A tryptophan on a helix, flanked by leucine, arginine and glutamate side chains, is the most distinctive residue of this site on a bacterial abortive phage resistance protein. A 63-residue minibinder was placed against the site, presenting two helices and the loop between them. All structures and binding outcomes described here were computed, and none came from an experiment.

Target sequence, possibly a single domain of the protein: MGTDDLHHKRKRQKEDGYDRSGANRRPKRERFLIVCEGEKTEPNYFRAFPVKTDVIDLDIQGEGKNTLSLVKEAVRLQEQAADRGTPYVQVWCVFDRDSFSKDQFNEAIALCERKRIRYAFTNEAFELWYLLHFAFVDTALSRDQYKDKLSEYLCQEYRKADPGIYALLAELGNQHLAIRWAKELRKFHFHRDGKHDPCMQNPSTTVHELVDILNQYLIDEE

Starting binder: SILNFILKILRKEAKYLEKEIEKYLKLYDEKGYWTKDEIEKINELNGKKHIVRNAIYQTEKLL

A model of the two together, with the target as the first chain:
């Protein structure tokens, strides 16, 4: 019964809130940093979440950097914000296994853990997270297979950087199922292998963990 | 109109399928897993829901 989640990170404390007595300032929004490997694909998805912008400040960066360089940039941005007195309450790196070496991928994860940066990885491609909105996927797929299957489910050609992708998934797919499918997929690998091994376990993703958190900040629905 | 009649039928079916799927989501939250038979049933229900939702989406574009 491997139901354990990767939510081992300690609660962050806001440093700039300590001496605000007497200020006529409005309560500060919680600042989240999400640093994405892709310049457009992942940022387009995460920026479309209809969050309460008076409660949360989503800072989403599409870096176009490979896995380890991406995490180093996230560390720099995290430290820069802290130095300015506007620290992030959470920092996330979003990256794929894709074309990086095992050592680079594992080193990026280790750096995230040392710097208290959370990560939402996907093996092999971010499109796995999209596909899970439509079906449970437990076999490795090629990039062409992801594109073909998504095009079929969306009843239109899947375009990698479609700015409307969040809305299409919400309309045609099922995010609540996707979250649980991602959990089941992680359990499937853990049950088989006796450990979590993001680099070797294809397909798998932890994007659902970030989505779960963002869903806590969604605007109220009718 | 015929399109509105069709939409009414499709929306009713989508809501039924969503409620059936919700039972499995609650079951997962209670016991922490799904059996193979449950996964198969969920896939069947979600596949049907997708077909119905797509039909709604395409029909609404005609209005």
């Amino acid at each position: 019964m491997g139901t354990d989640d990767l939510h081992h990170k300690r609660k962050r404390q806001k440093e700039d809130g300590y001496d605000r007595s007497g200020a006529n300032r409005r309560p500060k929004r919680e600042r989240f940093l999400i640093v994405c490997e892709g310049e457009k694909t992942e940022p387009n998805y995460f920026r479309a979440f209809p969050v309460k912008t008076d409660v949360i400040d989503l800072d989403i960066q599409g870096e176009g950097k490979n896995t380890l360089s991406l995490v180093k940039e996230a560390v720099r941005l995290q430290e820069q914000a802290a130095d300015r007195g506007t620290p992030y309450v959470q920092v996330w790196c979003v990256f794929d296994r894709d074309s990086f070496s095992k050592d680079q991928f594992n080193e990026a994860i280790a750096l995230c853990e040392r710097k208290r940066i959370r990560y939402a990885f996907t093996n092999e491609a971010f499109e796995l997270w999209y596909l899970l909105h439509f079906a449970f996927v437990d076999t490795a797929l090629s990039r062409d297979q992801y594109k073909d299957k998504l095009s079929e489910y969306l009843c239109q050609e899947y375009r990698k950087a479609d700015p409307g992708i969040y809305a299409l998934l919400a309309e045609l797919g099922n995010q609540h199922l996707a979250i649980r499918w991602a959990k089941e997929l992680r359990k499937f690998h853990f049950h088989r292998d006796g450990k979590h091994d993001p680099c070797m376990q294809n397909p798998s993703t932890t994007v659902h963990e970030l989505v779960d958190i963002l869903n806590q900040y969604l605007i109220d629905e009718e | 109109s015929i399109l509105n009649f069709i939409l009414k039928i499709l929306r009713k079916e989508a809501k039924y399928l969503e409620k059936e799927i919700e039972k499995y989501l609650k079951l997962y939250d209670e016991k922490g897993y799904w059996t193979k038979d449950e996964i198969e049933k969920i896939n069947e229900l979600n596949g049907k829901k997708h077909i119905v939702r797509n039909a709604i989406y395409q029909t609404e574009k005609l209005l």

## Design 1: position 49

The binder edit K49->H gave a large predicted gain over the starting design. In helix 2, K49 had hydrogen-bonded to the backbone of target G173, whereas histidine made no lasting contact. The contacts do not explain the gain, although removing a charge that is costly to bury may have helped. H49 was carried forward.

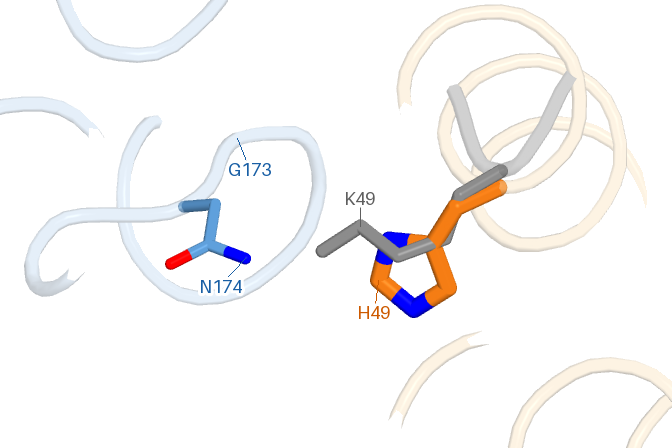
K49->H near target G173 and N174, with the old side chain in gray, the new one in orange and target residues in blue. Throughout, dashed lines are the polar contacts of just the one model drawn; a bond that most other predictions lack is treated as absent in the text.

## Design 2: positions 42 and 57

I42->A + Y57->R, both in helix 2, was predicted to be beneficial. I42 had rested against target L177 and W181, which alanine only grazed. R57 kept the tyrosine's contacts with target E171 and L172, lost L168 and formed a salt bridge to E171. Binder I39 shifted from target W181 to F136, and binder N43 gained a hydrogen bond to the F136 backbone. A smaller residue at 42 may have let the helix settle differently, but neither edit was tested alone. Both were kept.

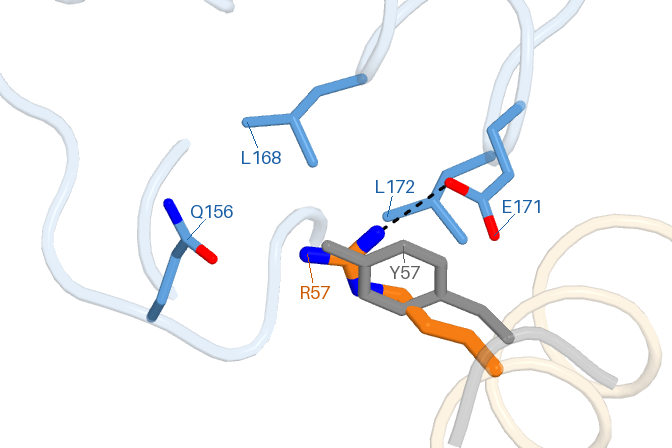
Y57->R beside target Q156, L168, E171 and L172.

## Design 3: positions 34 and 39

With W34->E + I39->K, predicted binding was greatly reduced. The binder's loop tryptophan had lain across target L177, R180 and W181. Glutamate instead hydrogen-bonded to W181 and sat close to target E184, while K39 in helix 2 still touched target F136. Repulsion between the two glutamates is a plausible cause, as is a lysine charge beside an aromatic ring. Design 2 remained the best design so far.

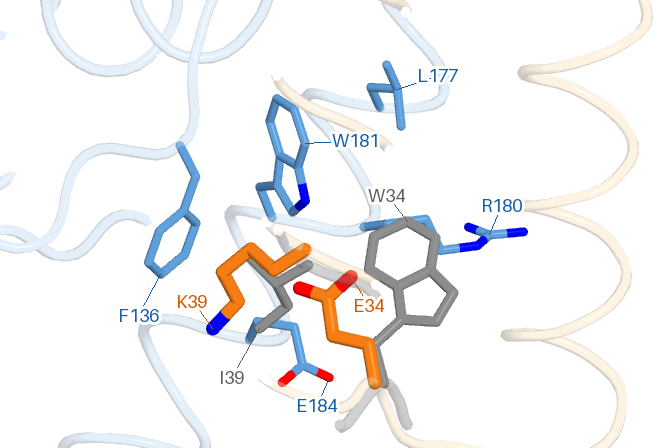
W34->E + I39->K with target F136, L177, R180, W181 and E184.

## Design 4: positions 21, 25 and 57

I21->T + L25->P + R57->H produced a predicted loss. In helix 1, T21 still met target L177, and P25 still met target H176, L177 and R180. At binder position 57, the salt bridge to target E171 became a hydrogen bond. Proline lacks the backbone NH that helps hold a helix together, so strain in helix 1 may have contributed. The edits were dropped.

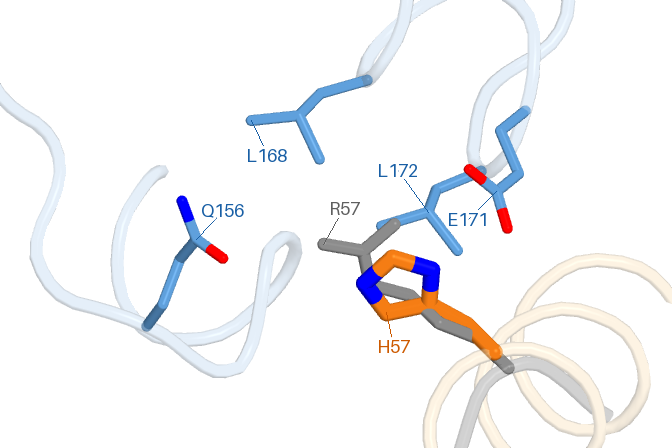
R57->H beside target Q156, L168, E171 and L172.

## Design 5: position 29

D29->A was predicted to be deleterious. The aspartate in helix 1 had formed a salt bridge with target R180, and alanine had no stable partner. Because this edit stood alone, it suggests that the charge pair was useful. D29 was retained.

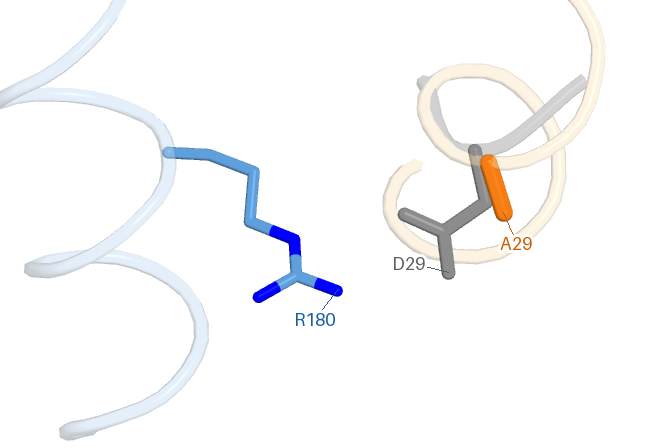
D29->A opposite target R180.

## Design 6: positions 28 and 33

A large predicted loss followed Y28->R + Y33->F. From helix 1, Y28 had lain against target R180, K183 and E184 and hydrogen-bonded to E184 and K187. Arginine made a salt bridge to E184, but left K183 and brought its positive charge close to K187. Binder loop position 33 scarcely reached the target in either form, making position 28 the likelier cause: one salt bridge may not repay the cost of a cation among basic neighbours. Neither edit was kept.

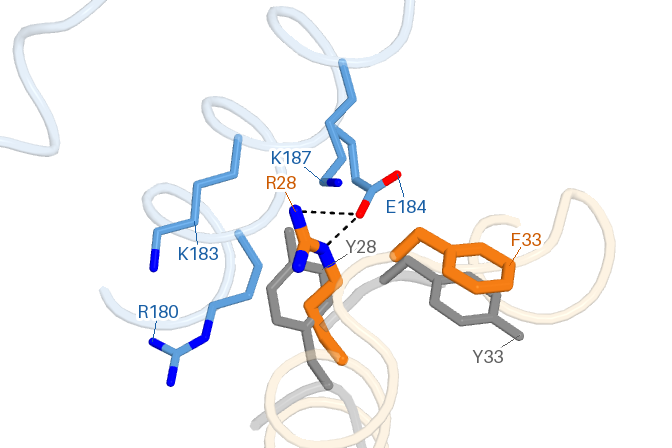
Y28->R + Y33->F with target R180, K183, E184 and K187.

## Design 7: positions 42 and 54

A42->M + N54->Q was predicted to be strongly deleterious. Both helix 2 side chains reached further, M42 pressing on target L177 and Q54 adding target L172 to the existing C155 contact. Yet binder I21, N46 and R53 lost their packing against target L177, W181 and L172, respectively. The added bulk may have held the surfaces apart, and the pair was discarded.

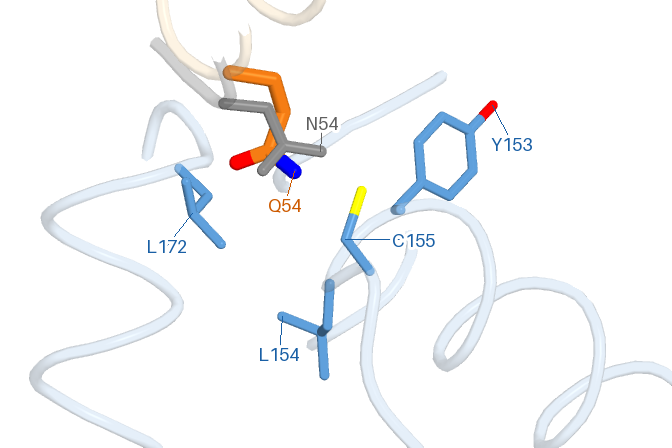
N54->Q near target Y153, L154, C155 and L172.

## Design 8: positions 43, 50 and 53

Predicted binding was essentially unchanged by N43->M + H50->A + R53->K, all in helix 2. M43 traded a hydrogen bond to the target F136 backbone for packing against A135 and F136. A50 gave up the histidine's contacts with target F134 and Y153, while K53 hydrogen-bonded to the backbone of target G173 as well as E171. Gains and losses may have cancelled, or each may have been small. Design 2 stayed in place.

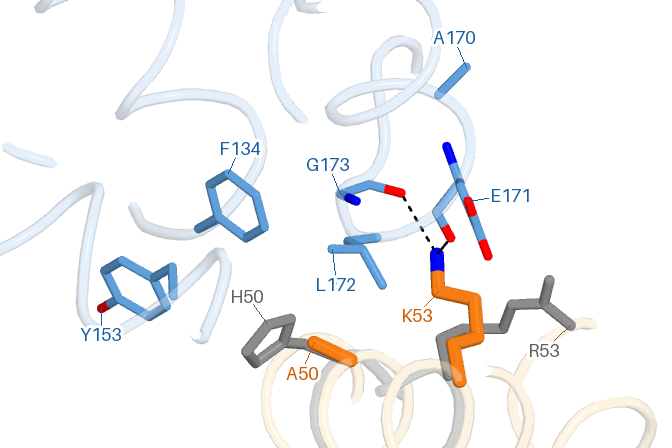
H50->A + R53->K with target F134, Y153, E171, L172 and G173.

## Design 9: positions 50 and 54

H50->L + N54->R was predicted to be neutral. Leucine sat against target F134, Y153 and L172 without the histidine's hydrogen bonds to the target backbone. R54 kept the contact with target C155 and added a hydrogen bond to the E152 backbone. The histidine's bonds therefore appeared replaceable, but the edits were not adopted.

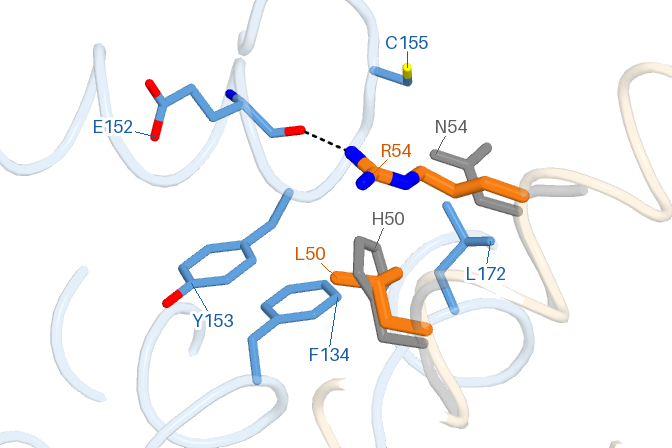
H50->L + N54->R with target F134, E152, Y153, C155 and L172.

## Design 10: positions 43 and 57

N43->M + R57->Y left predicted binding about the same. M43 touched target F136 and W181, again without the backbone hydrogen bond. The restored tyrosine lay against target E171 and L172, and binder R53 took over the salt bridge to E171, which may explain why R57 was dispensable. Design 2 was still the best design so far.

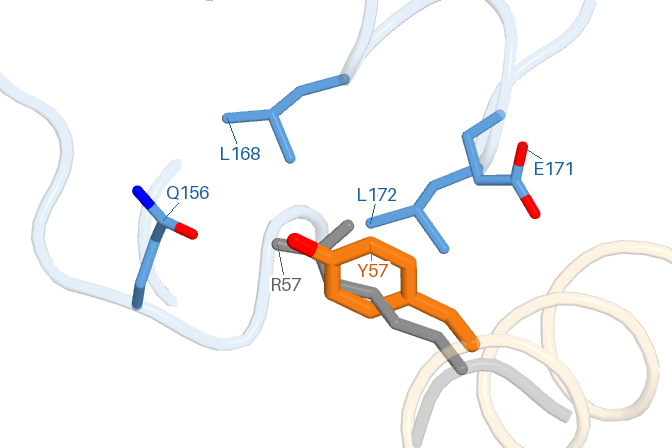
R57->Y beside target Q156, L168, E171 and L172.

## Design 11: position 42

A42->G brought neither a predicted gain nor a loss. Alanine had only brushed target L177 and W181, and glycine kept just a faint contact with W181. The methyl group evidently offered little net benefit, consistent with a position that mainly needs to leave room. A42 stayed.

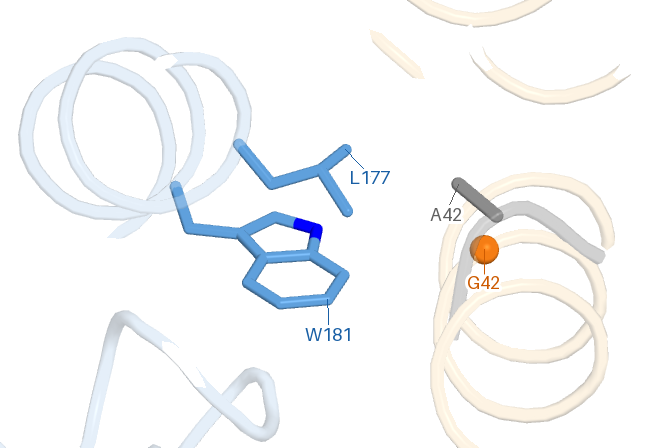
A42->G facing target L177 and W181.

## Design 12: positions 25, 34 and 50

Predicted binding was improved by L25->Y + W34->A + H50->R. Tyrosine covered target H176, L177 and R180, as leucine had. A34 lost the tryptophan's packing but hydrogen-bonded through its backbone to target E184. R50 lay against target F134, Y153 and L172 without the histidine's hydrogen bonds.

Target W181 now received packing from binder I39 and A42 in place of N43 and N46. Removing the bulky loop residue may have permitted this rearrangement, although the gain cannot be assigned to one edit. All three were carried forward in the new best design so far.

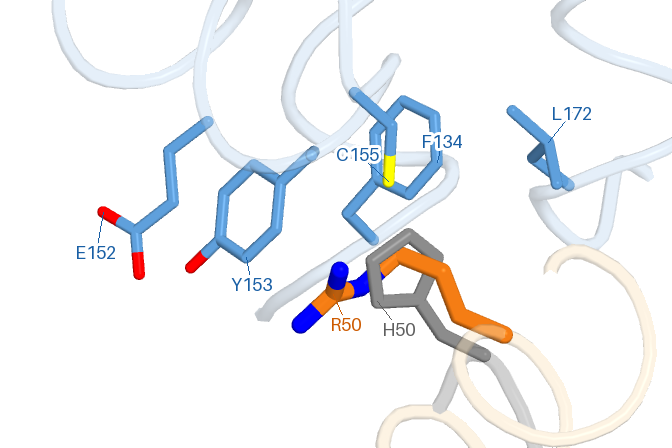
H50->R among target F134, E152, Y153, C155 and L172.

## Design 13: position 25

Relative to design 12, Y25->W was predicted to be neutral. The larger ring met the same target residues, H176, L177 and R180, suggesting that this patch accepted extra aromatic surface without rewarding it. Y25 was retained.

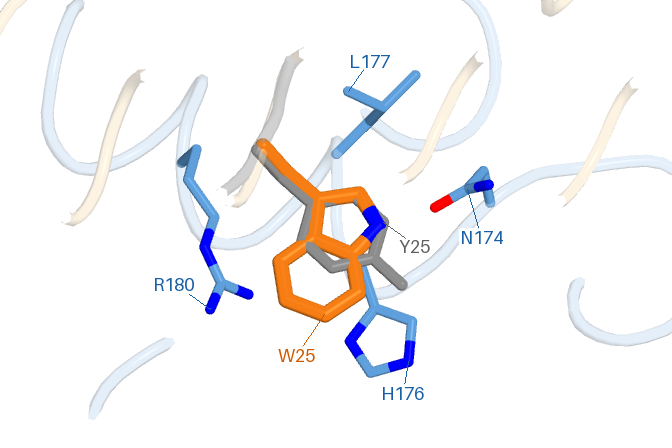
Y25->W against target N174, H176, L177 and R180.

## Design 14: positions 28 and 43

Y28->Q + N43->A caused a large predicted loss. Glutamine hydrogen-bonded to target R180 and E184 but no longer reached K183. A43 touched target W181 but lost the asparagine's hydrogen bonds to that residue and to the F136 backbone. Either edit could have been responsible, although design 6 and the tolerance of M43 point toward the missing tyrosine ring. Both were dropped.

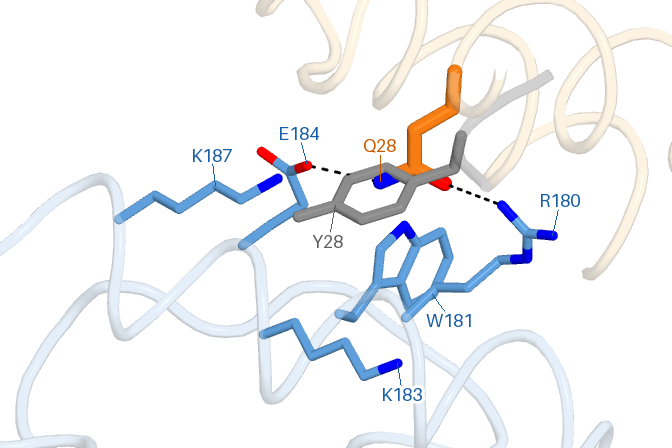
Y28->Q with target R180, W181, K183, E184 and K187.

## Design 15: positions 46, 54 and 57

N46->K + N54->I + R57->L sharply reduced predicted binding. In helix 2, N46 had hydrogen-bonded to the backbone of target H133 and F134 and touched L177. Binder N54 had contacted target C155, and binder R57 had contacted target E171 and L172. The edited binder could not be placed reliably, so its contacts are unknown. A long, charged lysine may not have fitted the asparagine's place, but this is conjecture. None of the edits was kept.

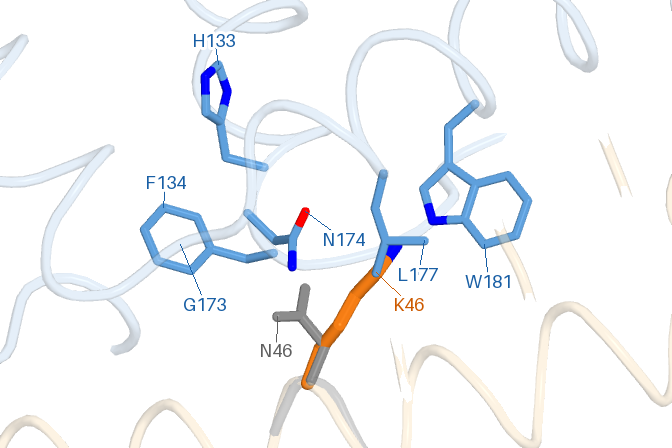
N46->K, laid onto the earlier design's pose, near target H133, F134, L177 and W181.

## The final design

Design 12 was the best overall, with a confidently modelled interface and a large predicted gain over the start. It carried L25->Y + W34->A + I42->A + K49->H + H50->R + Y57->R.

Final binder: SILNFILKILRKEAKYLEKEIEKYYKLYDEKGYATKDEIEKANELNGKHRIVRNAIRQTEKLL

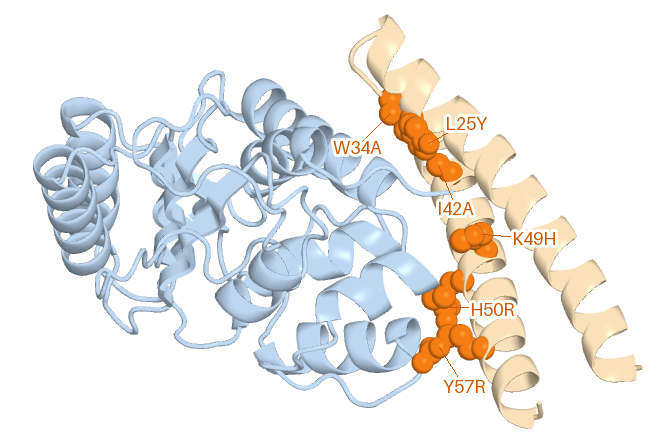
The final complex, with the target in pale blue, the binder in pale orange and side chains that differ from the start as orange spheres.

In binder helix 1, the predictions favored tyrosine at 28, lying across target R180, K183 and E184, and aspartate at 29, paired with R180. Binder I21 and an aromatic residue at 25, either tyrosine or tryptophan, covered the area around target L177.

In helix 2, they favored a small residue at 42 facing target W181, and histidine over lysine at 49, the only predicted gain traced to a single edit. Binder I39 met target F136 and W181, while binder N43 and N46 bonded to the target backbone, though none of these was tested alone. Position 50 accepted varied side chains opposite target F134, Y153 and L172, and an arginine at either 53 or 57 could pair with target E171.

The predictions disfavored removing binder D29. With less certainty, because the edits came in groups, they also argued against replacing Y28, proline within helix 1, an acid at 34 beside target E184, bulk at 42, and lysine at 39 or 46.